Target, an MmcQ-like protein from Flavobacteriales: MLLKTTKFKTLVSTFGIQYTNFSAVTRDEALSYAAELPQAEVTTPFGPDHLVLKVAGKMFAIIPLDEPEPVGMALKFPPEELDDLRAEYPCLERASHMSPVHWSAVRLDGSAPTRTLTAWIRQSYNLVLAGLPKKIRANYPTL

Starting design, a 75-residue minibinder: EEEEEEEEIFQAILSILIKAVIRAKKEQNYEALERLKRIAEELAKKSPPSNRRVLRFLIRRIERMMRKVEEERRQ

Predicted complex (target, then binder):
């Protein structure tokens, strides 16, 4: 007789064992992680259904407002790595209306650890900064 | 044009509001969240429909945070 999923979760909670991979990141949490990066600005350049995070006037994250959880947050990725990352992480999906070479949606469904998501948000931010002229980039922190 | 200037002002205010809400939640500051909710509500009254929709999202986000802070205080 197989143990039910509910009994397993009860045992894990009783003994204080935590699975970071169980925690889906909410839209509110994702917004906080991105908006707290230095000099990040929250904008709505595409109308009321998406929040767009910018640094130095350039987009680094897009968070939809018009879909239920788990949401797909779009981030920039290194184009030479993105095919391999999509093969490794099922949560990486085609980002609507964005270049598939540079952007991927990340489904915030808990299938990747929170630390991986926050690293991807930071990476997207850093990719934008790396594309700036050196004099302008000097006005921003190294993360 | 005047519409572009008003939109730039709205975008700046929105970014300020969202960052202030995030700070107030981290501080578990229910009273600050309540004041920020009122500010967002007043701004929404003066905003065109699309901007009002964004502000309603923010207001609902603040309400969720206020409930969470209140729940944690009872524990």
């Amino acid at each position: 007789m197989l143990l039910k999923t509910t009994k397993f979760k009860t045992l894990v909670s009783t003994f204080g064992i935590q699975y970071t991979n169980f925690s889906a990141v909410t839209r509110d949490e994702a917004l906080s992680y991105a908006a707290e990066l230095p000099q990040a600005e929250v904008t709505t350049p595409f109308g009321p259904d998406h929040l767009v995070l910018k640094v130095a006037g350039k987009m680094f994250a897009i968070i939809p407002l018009d879909e239920p959880e788990p949401v797909g947050m779009a981030l920039k990725f290194p184009p030479e790595e993105l095919d391999d990352l999509r093969a490794e992480y099922p949560c990486l999906e085609r980002a609507s209306h964005m270049s598939p070479v540079h952007w991927s949606a990340v489904r915030l469904d808990g299938s990747a650890p929170t630390r991986t998501l926050t690293a991807w948000i930071r990476q997207s931010y850093n990719l934008v900064l790396a594309g700036l002229p050196k004099k302008i980039r000097a006005n921003y922190p190294t993360l | 044009e005047e519409e572009e200037e008003e939109e730039e002002i709205f975008q700046a205010i929105l970014s300020i509001l969202i960052k202030a809400v995030i700070r107030a939640k981290k501080e578990q500051n229910y009273e600050a969240l309540e004041r920020l909710k009122r500010i967002a509500e007043e701004l929404a009254k003066k905003s065109p429909p699309s901007n009002r929709r964004v502000l309603r999202f923010l207001i609902r986000r603040i309400e969720r945070m206020m409930r969470k802070v209140e729940e944690e205080r009872r524990q």

The site on the target combines a helical stretch (Arg27, Asp28, Leu31, Ser32, Ala35, Glu36), strand residues (Glu41, Val42, Thr43, Leu51) and loop residues (Gln39, Ala40, Thr44, Gly47, Pro48, Asp49, Leu65). The binder meets it with helices 1 and 3.

Every structure and binding effect described here is a computational prediction, not a measurement. Each mutant is made from, and compared with, the working design, which is the best so far.

## Mutant 1

Problem: After S15L, does the binder bind the target more or less avidly?

Solution: Far less avidly, the prediction suggests. Ser15, in the binder's helix 1, hydrogen-bonds to the target's Glu41 and Val42 backbone. Leucine's side chain can make neither bond, a likely reason why the mutant has no reliable pose.

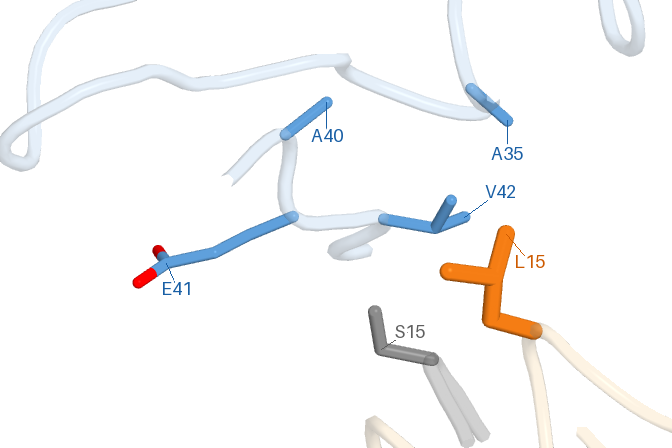
S15L near the target's Glu41 and Val42, with the old side chain gray, the new one orange and target residues blue. Only one of the repeated predictions is pictured each time, with dashes for its possible hydrogen bonds; the discussion ignores those that don't recur across predictions.

## Mutant 2

Problem: Is binding to the target preserved, improved, or reduced following S15P?

Solution: Sharply reduced, as modelled, and the binder's placement becomes uncertain. Proline also lacks serine's hydroxyl, and it may distort helix 1 besides.

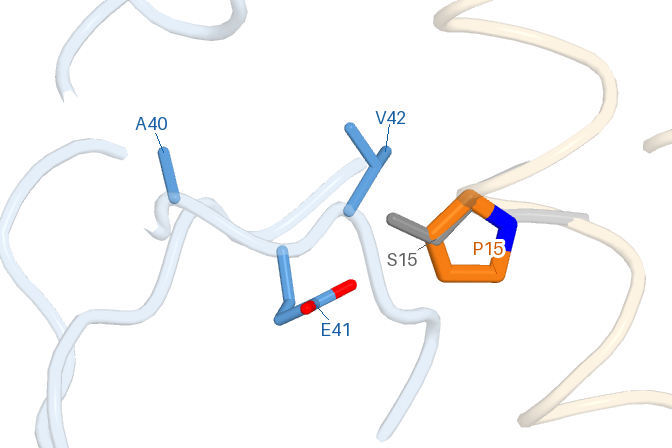
S15P, laid onto the earlier design's pose, near the target's Ala40, Glu41 and Val42.

## Mutant 3

Problem: Does the I22H variant hold on to the target more tightly?

Solution: Seemingly not; its predicted grip loosens greatly. The binder's Ile22, in helix 1, rests against the target's Ser32 and Glu36. No dependable complex emerges with histidine, whose flat, polar ring may fit this spot poorly.

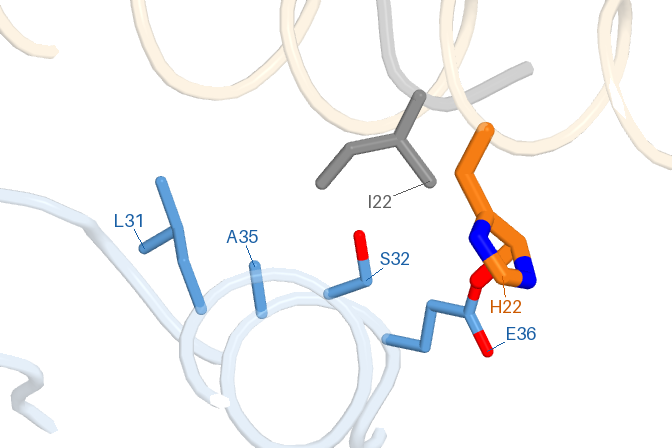
I22H beside the target's Leu31, Ser32, Ala35 and Glu36.

## Mutant 4

Problem: Indicate whether K19L raises, lowers, or preserves binding to the target.

Solution: It lowers predicted binding. Lys19, in the binder's helix 1, hydrogen-bonds to the target's Ala40 backbone and forms a salt bridge with Glu41. Leucine has no amino group for either job, and the pose is left in doubt.

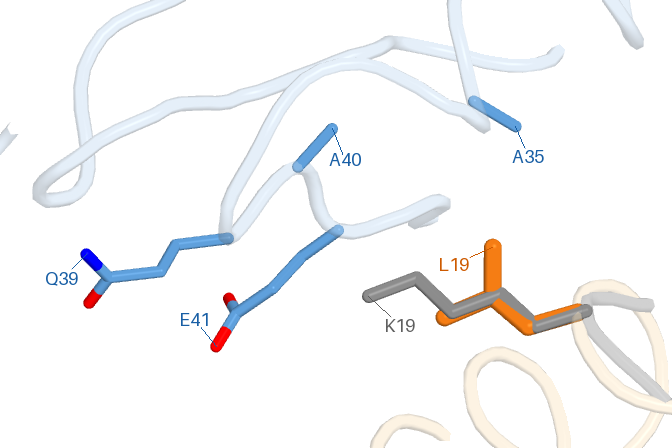
K19L near the target's Gln39, Ala40 and Glu41.

## Mutant 5

Problem: Rate K19F as positive, negative, or null for affinity.

Solution: Strongly negative, by the prediction, again without a trustworthy pose. Two different hydrophobic replacements now suggest that the target's backbone carbonyl and nearby acid call for a polar, positive partner.

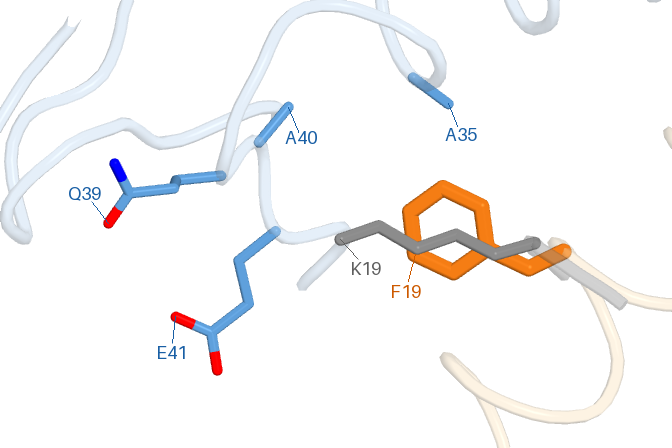
K19F beside the target's Ala35, Ala40 and Glu41.

## Mutant 6

Problem: After Q11Y/R53L, is the target bound more or less avidly?

Solution: Less avidly, the model indicates. The binder's Gln11, in helix 1, lies against the target's Thr43 and Thr44, hydrogen-bonding to the latter's side chain and backbone. Its Arg53, in helix 3, touches the target's Pro48 and pairs with Asp49. The mutant cannot be placed with confidence; replacing either polar anchor could be responsible.

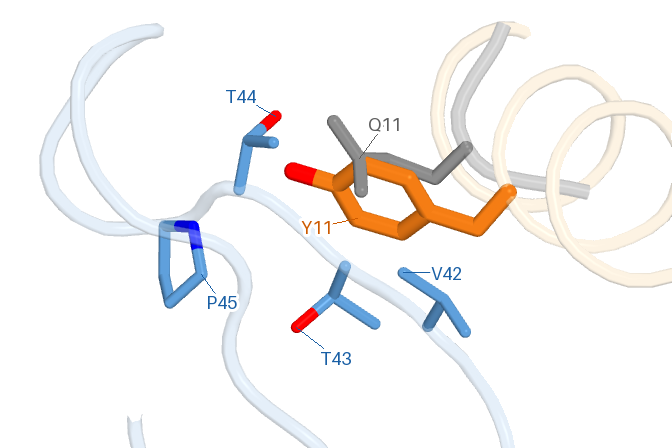
Q11Y near the target's Thr43 and Thr44.

## Mutant 7

Problem: Following S15N, is binding preserved, improved, or reduced?

Solution: Improved, according to the prediction. The binder's Asn15 keeps the hydrogen bond to the target's Val42 backbone, and packs against Glu41 where serine hydrogen-bonded to it. The amide plausibly adds contact surface while still satisfying the strand backbone. S15N enters the working design.

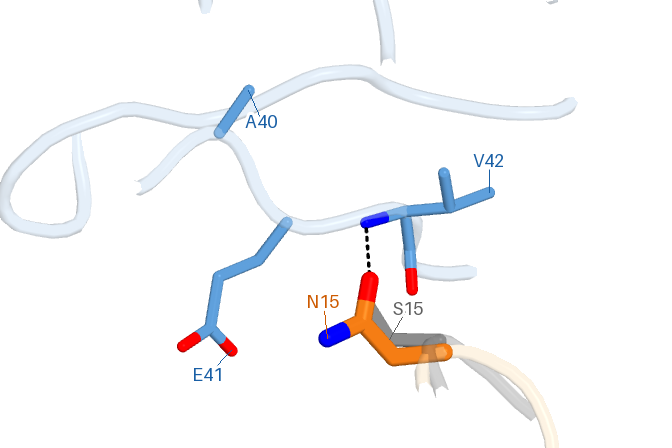
S15N beside the target's Ala40, Glu41 and Val42.

## Mutant 8

Problem: Does the N15Y/V54W variant grip the target more tightly?

Solution: Seemingly not; its modelled grip is far weaker, with no convincing pose. Tyrosine replaces the compact amide that bonds to the target's Val42. Tryptophan replaces the binder's Val54, in helix 3, which nestles against the target's Thr44 and Pro48. Either large ring might crowd the interface.

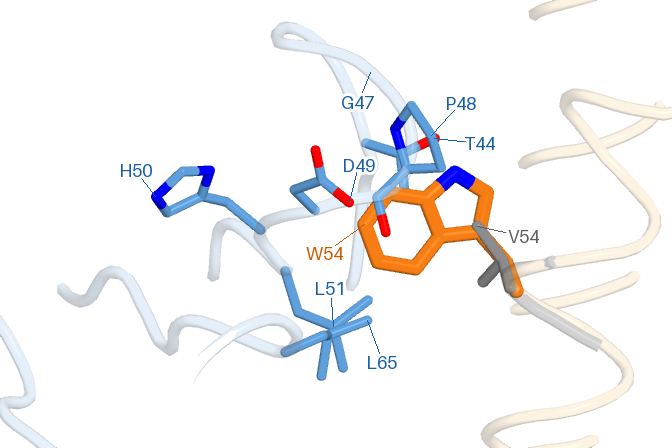
V54W, laid onto the earlier design's pose, near the target's Thr44, Pro48 and Leu51.

## Mutant 9

Problem: Indicate whether R61E raises, lowers, or preserves binding.

Solution: It is predicted to lower it. Arg61, in the binder's helix 3, packs against the target's Asp28 and Leu31, hydrogen-bonds to Ser32 and the Asp28 backbone, and forms a salt bridge with Asp28. Glutamate gives these up and sets a negative charge beside that aspartate. The binder's Lys25 gains a salt bridge to Asp28, apparently too little to compensate.

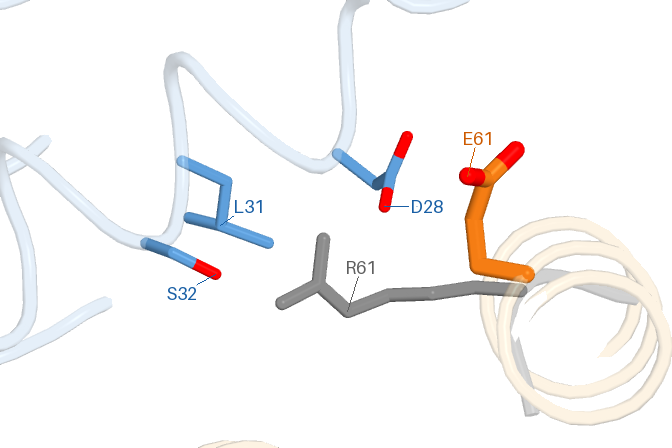
R61E near the target's Asp28, Leu31 and Ser32.

## Mutant 10

Problem: Rate R53Y/M65L as positive, negative, or null for affinity.

Solution: Negative, as computed. The binder's Tyr53 still touches the target's Pro48 but loses the salt bridge to Asp49. Further along helix 3, Met65 only grazes the target's Ser32, and leucine there makes no lasting contact. The lost charge pair is a plausible cause, though the edits are not tested separately.

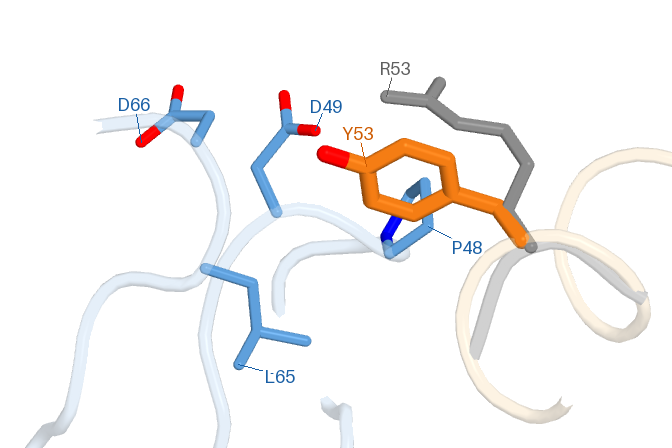
R53Y beside the target's Pro48 and Asp49.

## Mutant 11

Problem: After N15V/I18D, does the binder bind more or less avidly?

Solution: Much less avidly in the model, which finds no reliable pose. Valine cannot make asparagine's hydrogen bond to the target's Val42 backbone. Aspartate puts a charge where the binder's Ile18, in helix 1, packs against the nonpolar Val42 side chain. Either change could be costly.

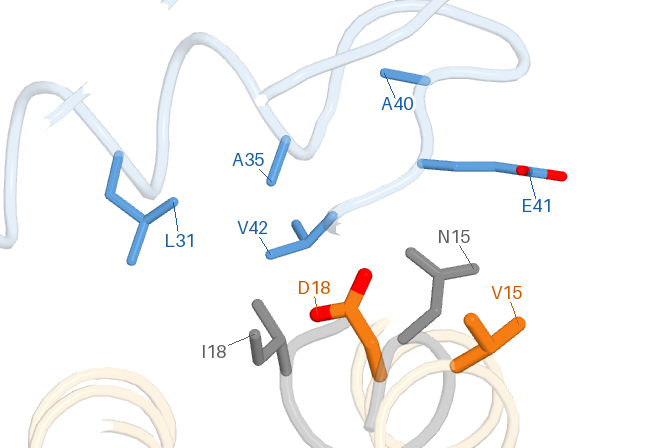
N15V/I18D near the target's Leu31, Glu41 and Val42.

## Mutant 12

Problem: Is binding preserved, improved, or reduced following M65F?

Solution: Greatly improved, the prediction says. Where methionine just brushes the target's Ser32, the binder's Phe65 packs against Asp28. A broad, rigid ring probably covers this end of the site better than methionine or leucine does. M65F joins S15N in the working design.

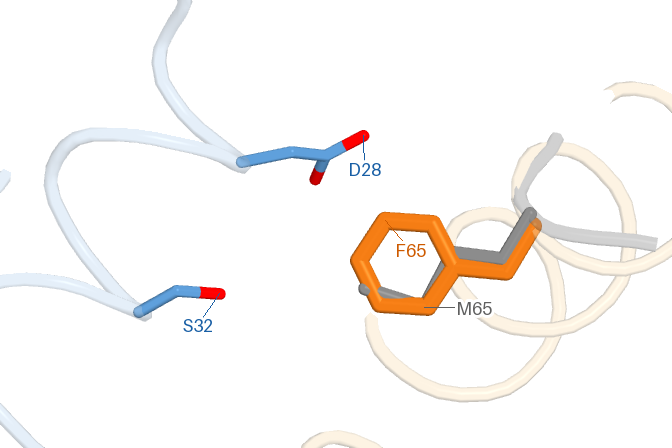
M65F beside the target's Asp28 and Ser32.

## Mutant 13

Problem: Does the I22Q/F57V variant hold the target more tightly?

Solution: Seemingly not; its computed hold slackens greatly. The binder's Gln22 trades packing on the target's Ser32 and Glu36 for contact with Leu31 and hydrogen bonds to Ser32 and the Asp28 backbone. The binder's Phe57, in helix 3, spans the target's Arg27, Leu31, Leu51 and Leu65, whereas valine reaches only Leu65.

The binder's Arg53 also loses its salt bridge. Its Arg61 loses the target's Leu31 and Asp28 backbone, and sits near the like-charged Arg27. The new hydrogen bonds apparently cannot offset these losses, but neither edit can be singled out.

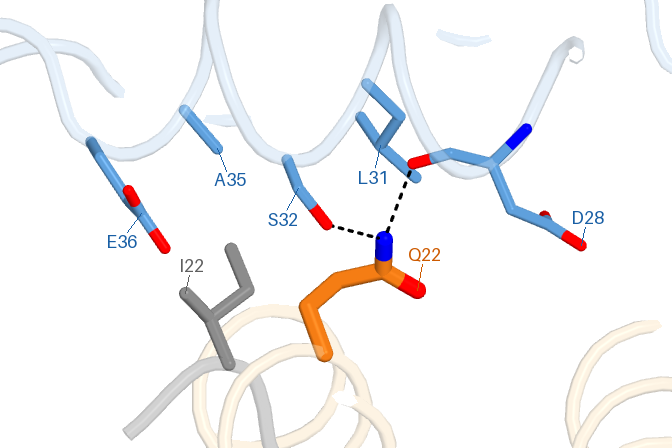
I22Q near the target's Asp28, Leu31, Ser32 and Glu36.

## Mutant 14

Problem: Indicate whether L14R/K26R raises, lowers, or preserves binding.

Solution: It lowers modelled binding steeply. Both edits lie in the binder's helix 1. Arg26 keeps lysine's salt bridge to the target's Glu36, and Arg14 hydrogen-bonds to the target's Thr44, which leucine hardly reaches. However, the binder's Gln11 loses its hydrogen bonds to Thr44, and its Val54 loses contact with that residue. Arg14 may displace better partners, though it is not tested alone.

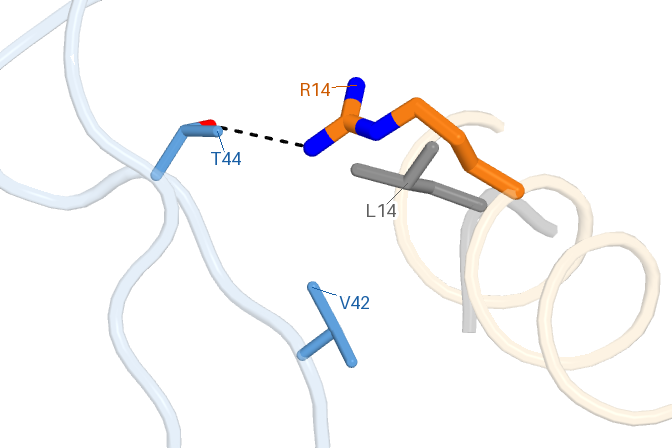
L14R beside the target's Val42 and Thr44.

## Mutant 15

Problem: Rate I22K as positive, negative, or null for affinity.

Solution: Heavily negative, as predicted, with the pose uncertain. Lysine might seem a natural partner for the target's Glu36, but it replaces isoleucine's packing against that residue and Ser32. Together with the histidine and glutamine mutants, this suggests that binder position 22 prefers a nonpolar side chain.

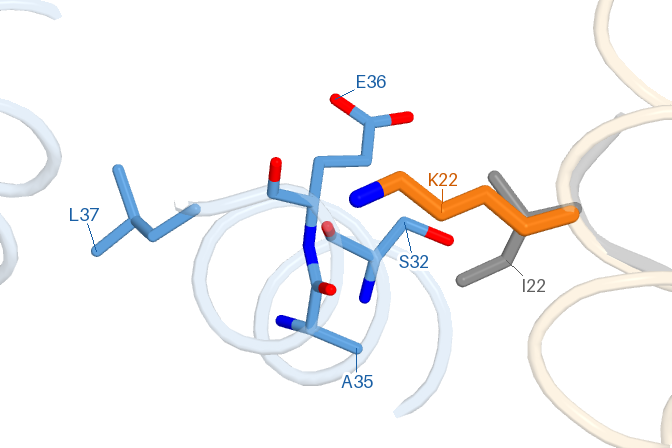
I22K, laid onto the earlier design's pose, near the target's Ser32 and Glu36.

## Mutant 16

Problem: After R53K, does the binder bind the target more or less avidly?

Solution: Apparently neither; predicted binding is about the same. Like arginine, the binder's Lys53 lies against the target's Pro48 and pairs with Asp49, so either long, positive side chain seems to serve. The working design keeps Arg53.

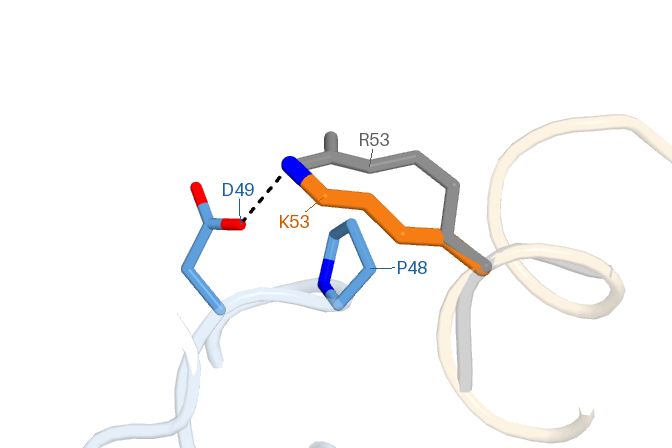
R53K beside the target's Pro48 and Asp49.

## Mutant 17

Problem: Following I18V/P48N, is binding preserved, improved, or reduced?

Solution: Improved, in the model. The binder's Val18 touches the target's Leu31 as well as Val42, while the working design's Ile18 touches only Val42. The binder's own residue 48, in a loop, has no steady target contact as proline or asparagine. Valine may seat helix 1 more snugly, or the loop change may act indirectly. Both edits are carried forward.

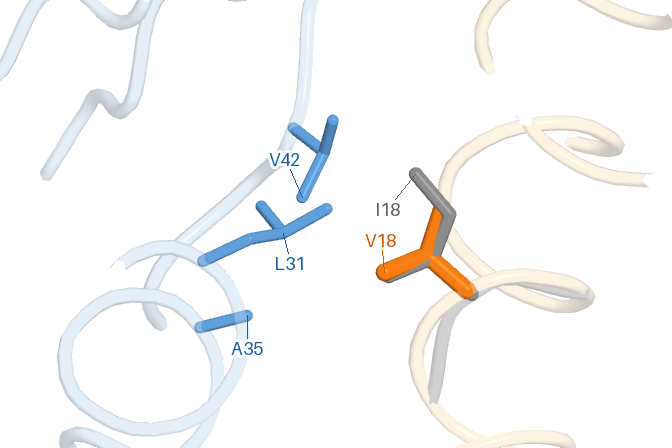
I18V near the target's Leu31, Ala35 and Val42.

## Mutant 18

Problem: Does the V54L variant hold on to the target more tightly?

Solution: Seemingly not; its predicted grip loosens. The binder's Leu54 touches the target's Thr44 and Pro48 just as valine does, so the contacts do not explain the drop. Room may be limited here, which would also fit the earlier tryptophan mutant.

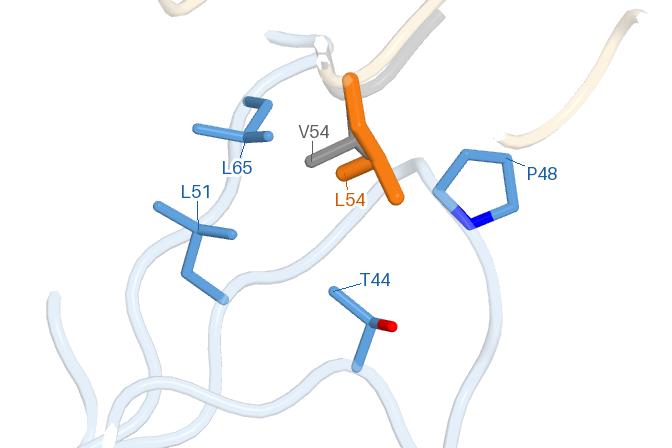
V54L beside the target's Thr44 and Pro48.

## Mutant 19

Problem: Indicate whether R53K/F57W raises, lowers, or preserves binding.

Solution: It roughly preserves computed binding. The binder's Lys53 again keeps arginine's contacts. Its Trp57 retains the target's Leu51 and Leu65 but not Arg27 or Leu31, and its Arg61 loses packing on Asp28 and Leu31 and the bond to the Asp28 backbone. The contacts leave unexplained why this costs so little. Since R53K alone is neutral, tryptophan appears tolerated, but neither edit is kept.

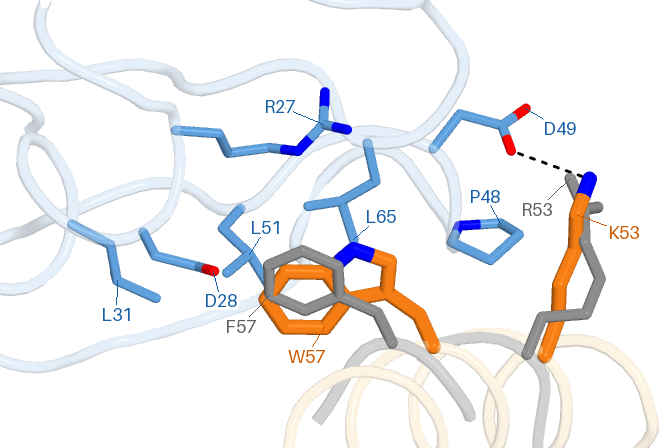
R53K/F57W near the target's Pro48, Asp49, Leu51 and Leu65.

## The final design

The best design overall is mutant 17, carrying S15N/I18V/P48N/M65F. It is predicted to bind far better than the starting design, with a confidently modelled interface.

Final sequence: EEEEEEEEIFQAILNILVKAVIRAKKEQNYEALERLKRIAEELAKKSNPSNRRVLRFLIRRIERFMRKVEEERRQ

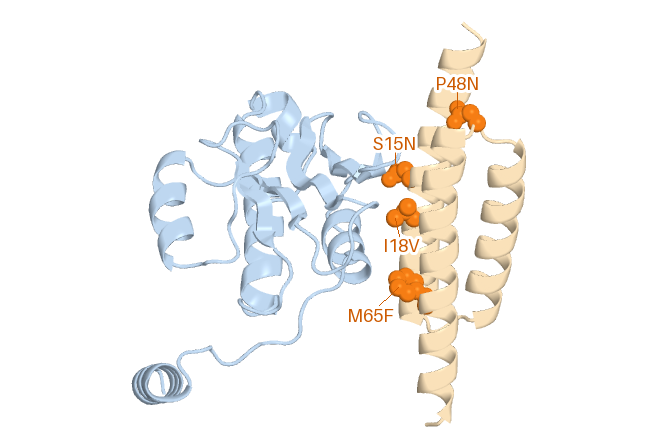
The whole final complex, with the target pale blue, the binder pale orange and side chains that differ from the start as orange spheres.

## What this target wants

On the binder's helix 1, the predictions favor polar groups facing the target's strand and adjoining loops: Gln11 for Thr44, a compact hydrogen-bonding residue at 15 (asparagine over serine) for the Val42 backbone, and Lys19 for the Ala40 backbone. They favor nonpolar, branched side chains at 18, against the target's Leu31 and Val42, and at 22, against Ser32 and Glu36.

On helix 3, they favor valine at 54 against the target's Thr44 and Pro48, a large aromatic at 57 over Leu51 and Leu65, and phenylalanine at 65 against Asp28, the edit with the largest predicted gain. Positive binder residues meet the target's acids: arginine or lysine at 53 for Asp49, Lys26 for Glu36, and Arg61 and the untested Arg64 for Asp28.

The predictions disfavor hydrophobic residues at binder positions 15 and 19, proline at 15, polar or charged residues at 22, extra bulk at 54 and negative charge at 61. Judging only from paired edits, it also seems best to avoid charge at 14 or 18, an uncharged residue at 53 and a small one at 57.